# Designing a minibinder against a Paenibacillus VOC domain-containing protein

How can a helical protein complement a surface where acids, bases and hydrophobic side chains lie side by side? This site on a VOC domain-containing protein from Paenibacillus poses that problem across several strands and loops. Covering a nonpolar group is generally favorable, but a polar group that loses its water needs a new partner.

Target sequence: MYTTNKKVGIHHVCLKTNDIKRSVQFYMDGLGARFVVEWGKDGAEDHAVLVDLADGDFLEIFETKQVFGEGKWQHLAVRTPDVDESVRRAVAAGARQLGEPNDCDIPARSGEIVSLRFCYVEAPGGELVEFIQDR

Starting binder: GLEELRKIMRGGMDSDSYDELFDIIMAMDPDEAEEVVEALLEEIEGSDDSQAKILEMFLYRELFDIRMEKAAERRRSQ

Backbone model:
Amino acid sequence: MYTTNKKVGIHHVCLKTNDIKRSVQFYMDGLGARFVVEWGKDGAEDHAVLVDLADGDFLEIFETKQVFGEGKWQHLAVRTPDVDESVRRAVAAGARQLGEPNDCDIPARSGEIVSLRFCYVEAPGGELVEFIQDR
Amino acid sequence: GLEELRKIMRGGMDSDSYDELFDIIMAMDPDEAEEVVEALLEEIEGSDDSQAKILEMFLYRELFDIRMEKAAERRRSQ
């Protein structure tokens, strides 16, 4: 029996885009994603919308002024019940740790606070991976 | 460069401050940008300030992008 009580797996994939409104509209109307949370101001480099593709598999859609002509997949975030252990296992498997695991509280436009623990690693292949734990 | 970014950070971080900070970083050559972002990360690591923790998350993403651009540039200059 498949369940949606997700404790491990994909938290999000990060997309950087020059046109966040167009991207959000495409994923919501085209793929049926549901709005979750938004932070930052329109046009700012910290502006992002989080959408749910299904059962907590998020897209993190970040607005950027960087010129690259189309969207850019930036990193993968993995949901884990224990960021510190996940990072230790990743490093033992060849990842390079970026900074230390840390807690973060993101104030959304709704007044909601998104409370997370996170840490980044670079995988042996060079891709950026984030571990996220809900607090 | 770095002192200008520190002044922006001391004034408090909001969306306008993020924009100003990244405009300055993006105007630097990649070697300078990497050094500056690394210095900023060292200054804010371990901070209890909520805005500094959000900035830390954002700066690691940008540091990765800078490093990837440097790697691509080295390949083109070979």

All structures and binding changes described here come from computation, and none has been measured.

At the start, binder helix 2 lies against the target loops bearing Lys41, Glu45, Asp46 and Lys65, while helix 4 crosses the strands bearing Lys16, Gln74, Cys104 and Tyr120. Each trial makes one or more swaps in the baseline, the best binder so far, and is judged against it.

Trial 1. D19N+K53V improves predicted binding. In helix 2, binder Asp19 pairs with target Lys65 but lies near the like charge of Glu45. Neutral Asn19 instead hydrogen-bonds to the target backbone at Gly43 and Glu45 and rests on Ala44. In helix 4, Lys53 lies against target Asn102, whereas valine meets Cys104 and Phe118. Relief of repulsion and better nonpolar contact may both contribute. The pair enters the baseline.

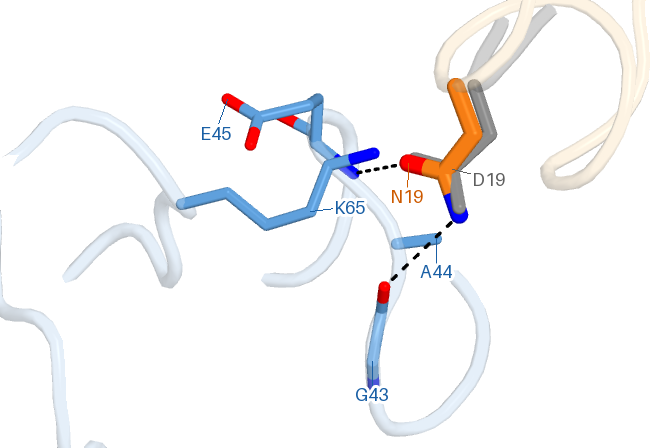
D19N is shown with the old side chain in gray, the new one in orange, and target Gly43, Ala44, Glu45 and Lys65 in blue. Dashes in these pictures mark polar contacts in a single prediction; the discussion ignores those that don't recur across predictions.

Trial 2. With R61M, predicted binding is reduced. Like the arginine it replaces in helix 4, methionine touches target Phe62, Gln74 and His75 and bonds to Gln74 through its backbone. However, the hydrogen bond to target Tyr120 disappears, as does the contact of binder Met57 with that ring. A looser hold on Tyr120 may be the cost, and the swap is dropped.

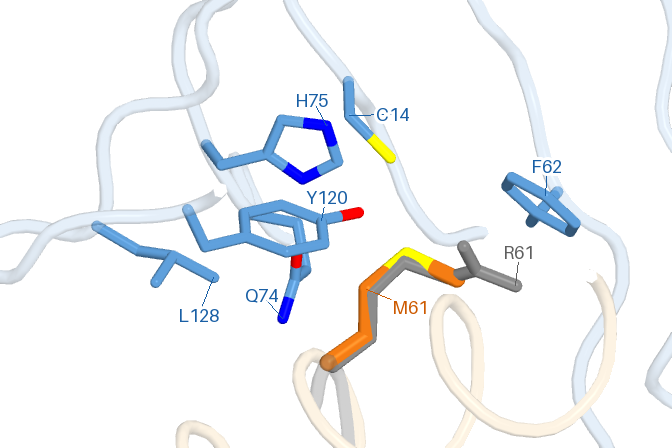
R61M is shown among target Phe62, Gln74, His75 and Tyr120.

Trial 3. F58L+R61G leaves predicted binding essentially unchanged. Glycine retains only the backbone bond to target Gln74. Nearby in helix 4, Phe58 merely grazes target Glu45, while leucine settles against Asp46 and Phe62. Such gains, with a salt bridge from binder Asp16 to target Lys41, may offset the missing arginine. The baseline stands.

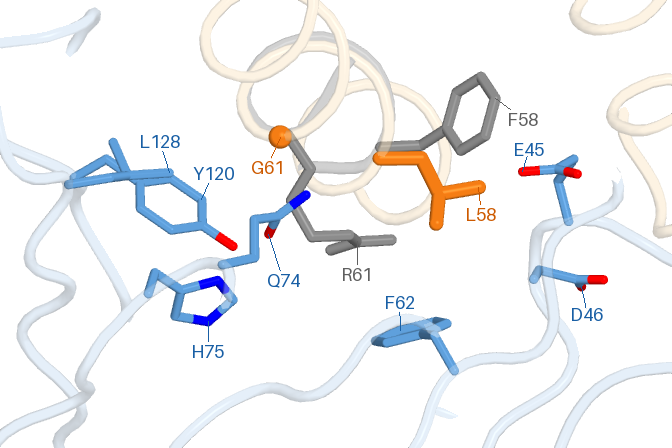
F58L+R61G is shown with target Glu45, Asp46, Phe62, Gln74 and Tyr120.

Trial 4. After M57R, predicted binding is about the same. Arginine preserves this helix 4 position's contacts with target Cys104, Phe118 and Tyr120 and adds a salt bridge to Glu130. The price of partly burying a charge may cancel the benefit of pairing it. The binder keeps Met57.

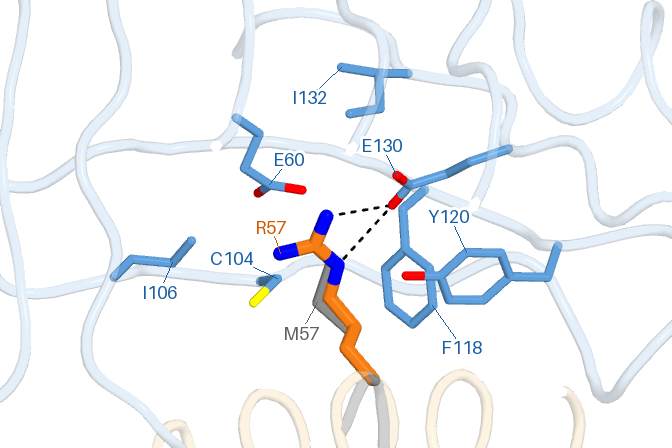
M57R is shown beside target Cys104, Phe118, Tyr120 and Glu130.

Trial 5. M68E gives improved predicted binding. Met68, in helix 4, only brushes target Lys72 and Gly126, and glutamate likewise makes little contact with Lys72. Binder Arg67 also loses a salt bridge to target Glu122. Direct contacts do not explain the gain, although attraction to the nearby lysine is plausible. The swap is carried forward.

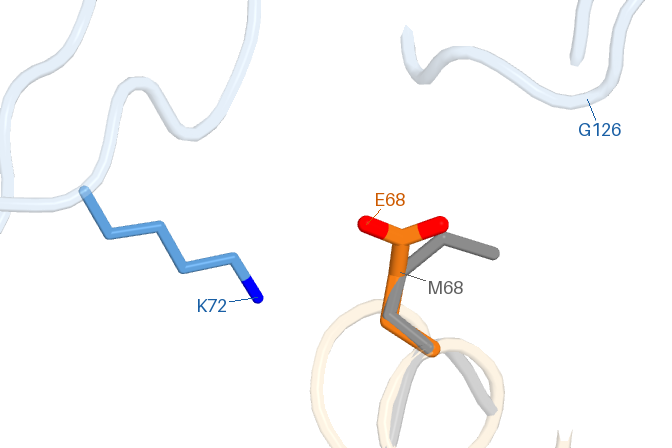
M68E is shown near target Lys72 and Gly126.

Trial 6. Y18K+R61L reduces predicted binding. In helix 2, lysine keeps the tyrosine's contact with target Asp46 and adds a salt bridge to it. Binder Leu61 touches target Phe62, Gln74, His75 and Tyr120 but lacks the former hydrogen bonds to Gln74 and Tyr120. The bond from binder Tyr60 to target Gly99 also goes. These losses may outweigh the new ion pair, and neither swap is kept.

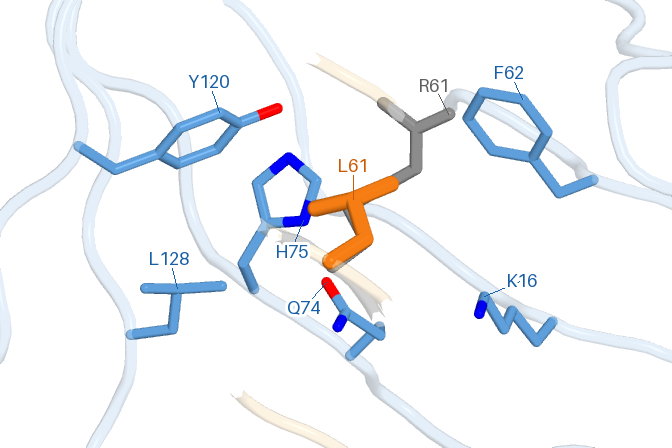
R61L is shown with target Phe62, Gln74, His75 and Tyr120.

Trial 7. For S15T+R67Y, predicted binding is reduced. Ser15, in helix 2, hydrogen-bonds to target Asp46 and the backbone of Lys41. Threonine still touches Lys41 but makes neither bond, perhaps because its methyl group misdirects the hydroxyl. In helix 4, Tyr67 removes a like charge near target Arg96 yet scarcely reaches that residue. The lost bonds are a plausible cause, though the swaps are not separated. Both are discarded.

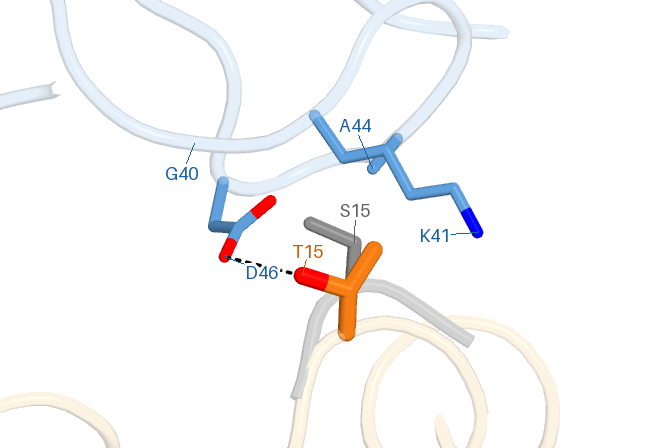
S15T is shown beside target Gly40, Lys41, Ala44 and Asp46.

Trial 8. M26Y+F64M reduces predicted binding. In helix 2, tyrosine keeps the methionine's contact with target Gln66 and adds hydrogen bonds to Glu45 and Thr64, while binder Phe22 loses touch with target Lys65 and Gln66. In helix 4, Phe64 lies on target Glu127 and Leu128, whereas methionine meets Leu98, Glu122 and Leu128. The flat ring may fit better there, but the contacts give no clear explanation. The baseline is retained.

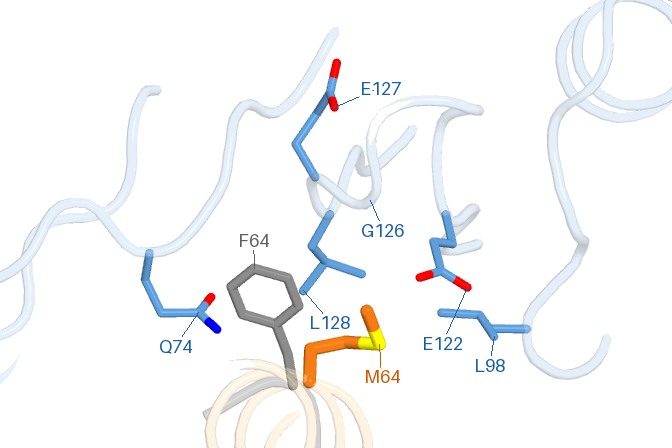
F64M is shown with target Leu98, Glu122, Glu127 and Leu128.

Trial 9. With Y60L+E62P, predicted binding is greatly reduced. In the baseline, binder Tyr60 rests on target Leu98 and Tyr120 and bonds to the Gly99 backbone, while binder Glu62 pairs with target Lys16. The variant cannot be placed reliably, so its contacts are unknown. Leucine lacks the hydroxyl, and proline removes the charge and may distort helix 4. Both swaps are dropped.

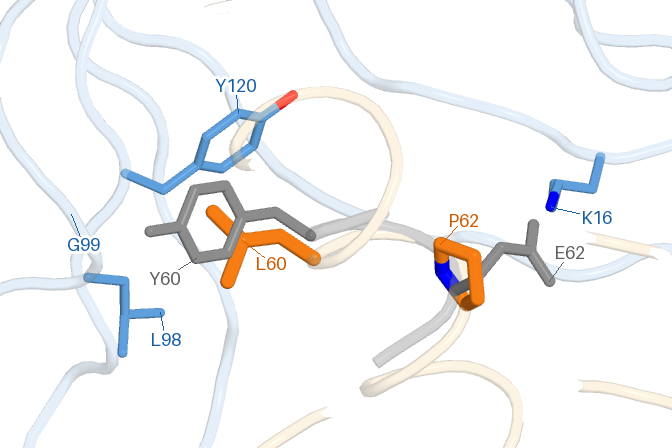
Y60L+E62P is shown with target Lys16, Leu98, Gly99 and Tyr120.

Trial 10. F64L+E68R sharply reduces predicted binding. No dependable model of the complex emerges. The binder gives up the ring that covers target Glu127 and Leu128, and its charge near target Lys72 turns positive. Poorer packing, repulsion or both could be responsible, and the baseline stays.

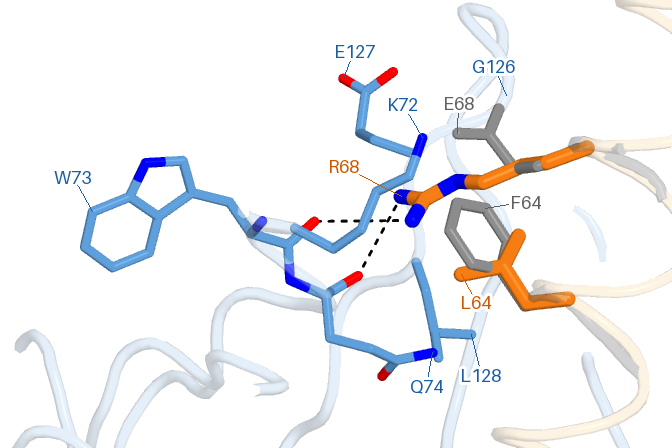
F64L+E68R is shown with target Lys72, Gly126, Glu127 and Leu128.

Trial 11. E69L leads to reduced predicted binding. Glu69, in helix 4, has no lasting contact with the target, and leucine only skims target Gln66. Binder Arg67 regains its salt bridge to target Glu122, so the contacts do not account for the decline. A largely exposed position may simply suit a charged residue better. Glutamate is kept.

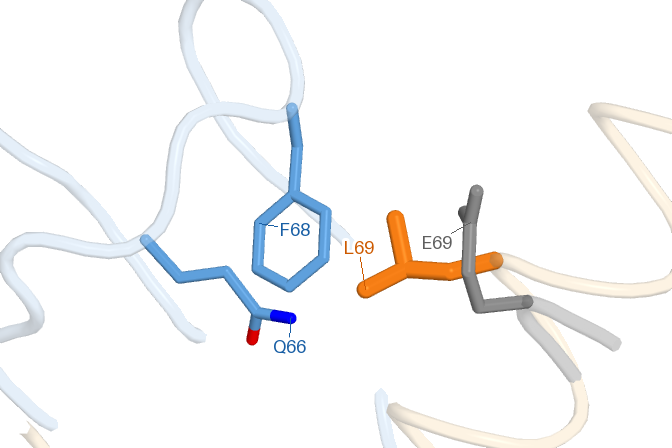
E69L is shown near target Gln66 and Phe68.

Trial 12. Following V53T+R61L, predicted binding is reduced. Binder Thr53 keeps the valine's contact with target Cys104 but loses Phe118. Binder Leu61 retains the backbone bond to target Gln74 and packs broadly, reaching Lys16 and Tyr120, yet its side chain cannot hydrogen-bond. Either the missing bond to Tyr120 or a hydroxyl on the nonpolar patch may be costly. Neither swap is adopted.

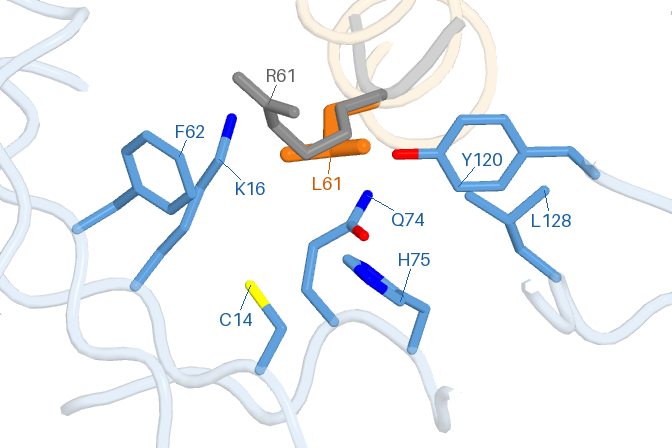
R61L is shown among target Lys16, Phe62, Gln74, His75 and Tyr120.

Trial 13. S15I+M26G reduces predicted binding by a large margin. The variant's position on the target is uncertain. Isoleucine cannot reproduce the serine's hydrogen bonds to target Lys41 and Asp46, while glycine removes the side chain that meets target Gln66 and may loosen helix 2. The pair is set aside.

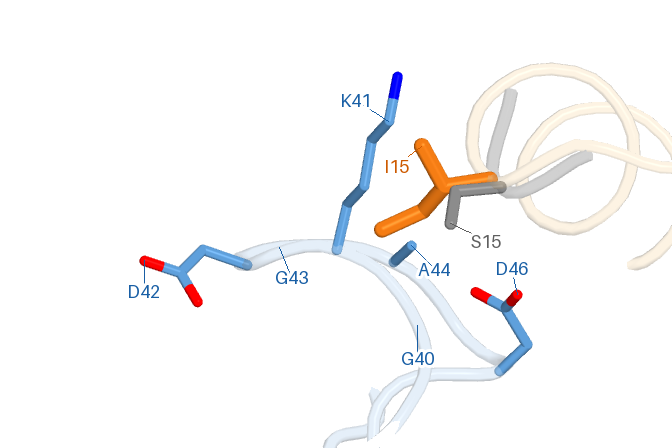
S15I is shown with target Gly40, Lys41, Ala44 and Asp46, with the variant overlaid on the earlier design's pose.

Trial 14. With F64L+D65L, predicted binding is strongly reduced. In helix 4 of the baseline, Asp65 forms salt bridges to target Lys16 and Lys72 and a hydrogen bond to Gln74, none of which a leucine side chain can supply. The variant yields no trustworthy bound structure. Because F64L also features in the large decline of trial 10, the lost acid cannot take all the blame. The baseline holds.

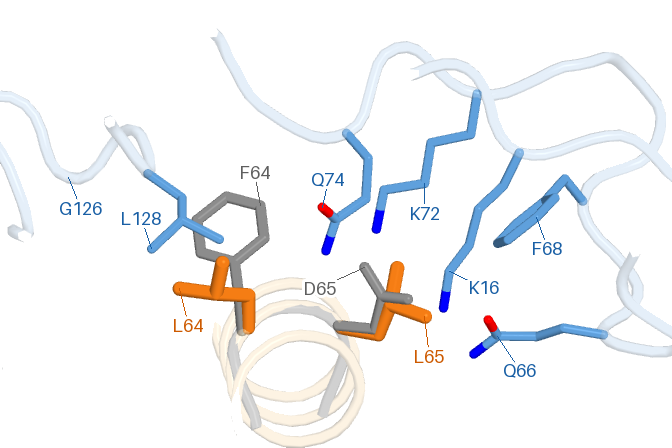
F64L+D65L is shown with target Lys16, Lys72, Gln74 and Leu128, with the variant superimposed on the earlier design's pose.

Trial 15. S50N+R61M improves predicted binding. Ser50, in helix 4, hardly reaches target Asp105, whereas the longer asparagine lies against it and hydrogen-bonds to its backbone. Binder Met61 again keeps target Phe62, Gln74 and His75 while giving up the bond to Tyr120. Since R61M alone is unfavorable in trial 2, Asn50 is the likelier source of the gain, although it is not tested alone and the baselines differ. Both swaps are carried forward.

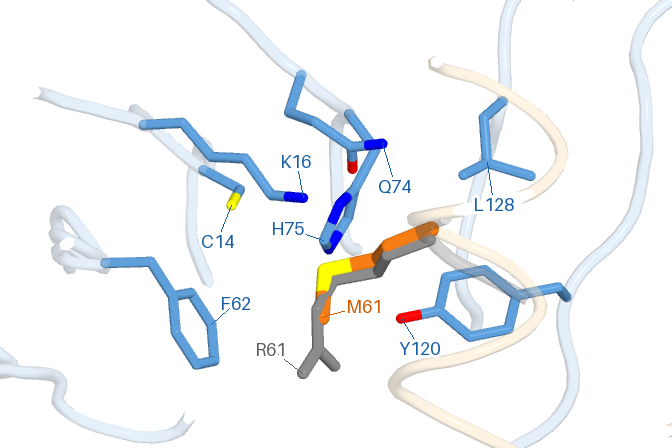
R61M is shown with target Lys16, Phe62, Gln74, His75 and Tyr120.

Trial 16. With F22N+I54M, predicted binding is improved. In helix 2, asparagine preserves the phenylalanine's contact with target Glu45 and adds a hydrogen bond to Gln66. In helix 4, methionine trades the isoleucine's contact with target Cys104 for Pro107, and binder Met61 now touches target Lys16. An amide may suit the polar loops, and a longer, flexible chain may fit the proline, but their shares cannot be separated. Both join the baseline.

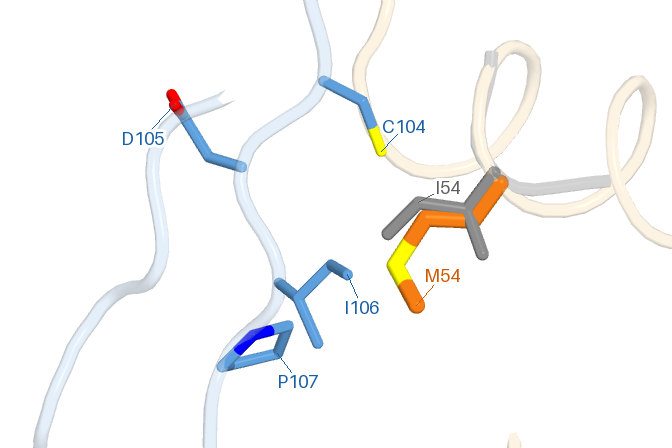
I54M is shown beside target Cys104, Asp105, Ile106 and Pro107.

The best design overall carries D19N+F22N+S50N+K53V+I54M+R61M+M68E. Its predicted binding is greatly improved over the start, and its interface is modelled with confidence, now including a salt bridge from binder Glu68 to target Lys72.

Final binder: GLEELRKIMRGGMDSDSYNELNDIIMAMDPDEAEEVVEALLEEIEGSDDNQAVMLEMFLYMELFDIREEKAAERRRSQ

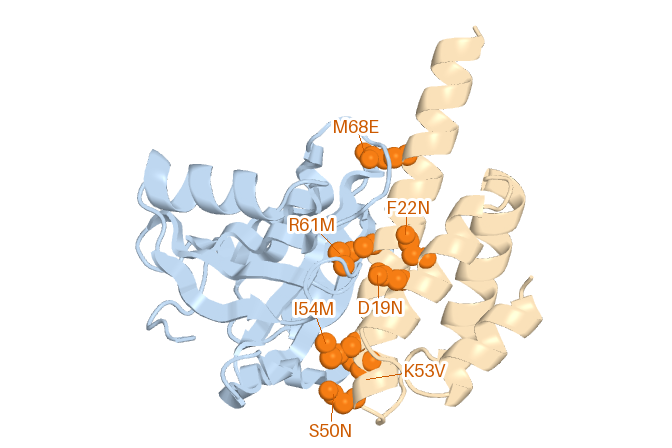
The whole final complex is shown with the target in pale blue, the binder in pale orange, and side chains that differ from the start as orange spheres.

Against the target's loops, the predictions favor compact, neutral hydrogen-bonding groups on helix 2: Ser15 for target Lys41 and Asp46, Asn19 for the backbone of target Gly43 and Glu45, and Asn22 for target Gln66. On helix 4, Asn50 treats the backbone of target Asp105 in the same way.

Along the rest of helix 4, they favor nonpolar side chains at 53, 54 and 57 over target Cys104, Pro107 and Phe118, aromatic rings at 60 and 64 against target Leu98, Tyr120 and Leu128, and acids at 65 and 68 facing target Lys16 and Lys72. Binder position 61 sits against target Phe62, Gln74 and His75, and gives up arginine without a net predicted loss only when another swap accompanies the change.

The predictions argue against branched side chains at binder position 15, glycine at 26, proline at 62, loss of the rings at 60 and 64, leucine at 61, 65 or 69, and a positive charge at 68. Most of these preferences rest on paired swaps, so they are firmer for the combinations than for any one residue.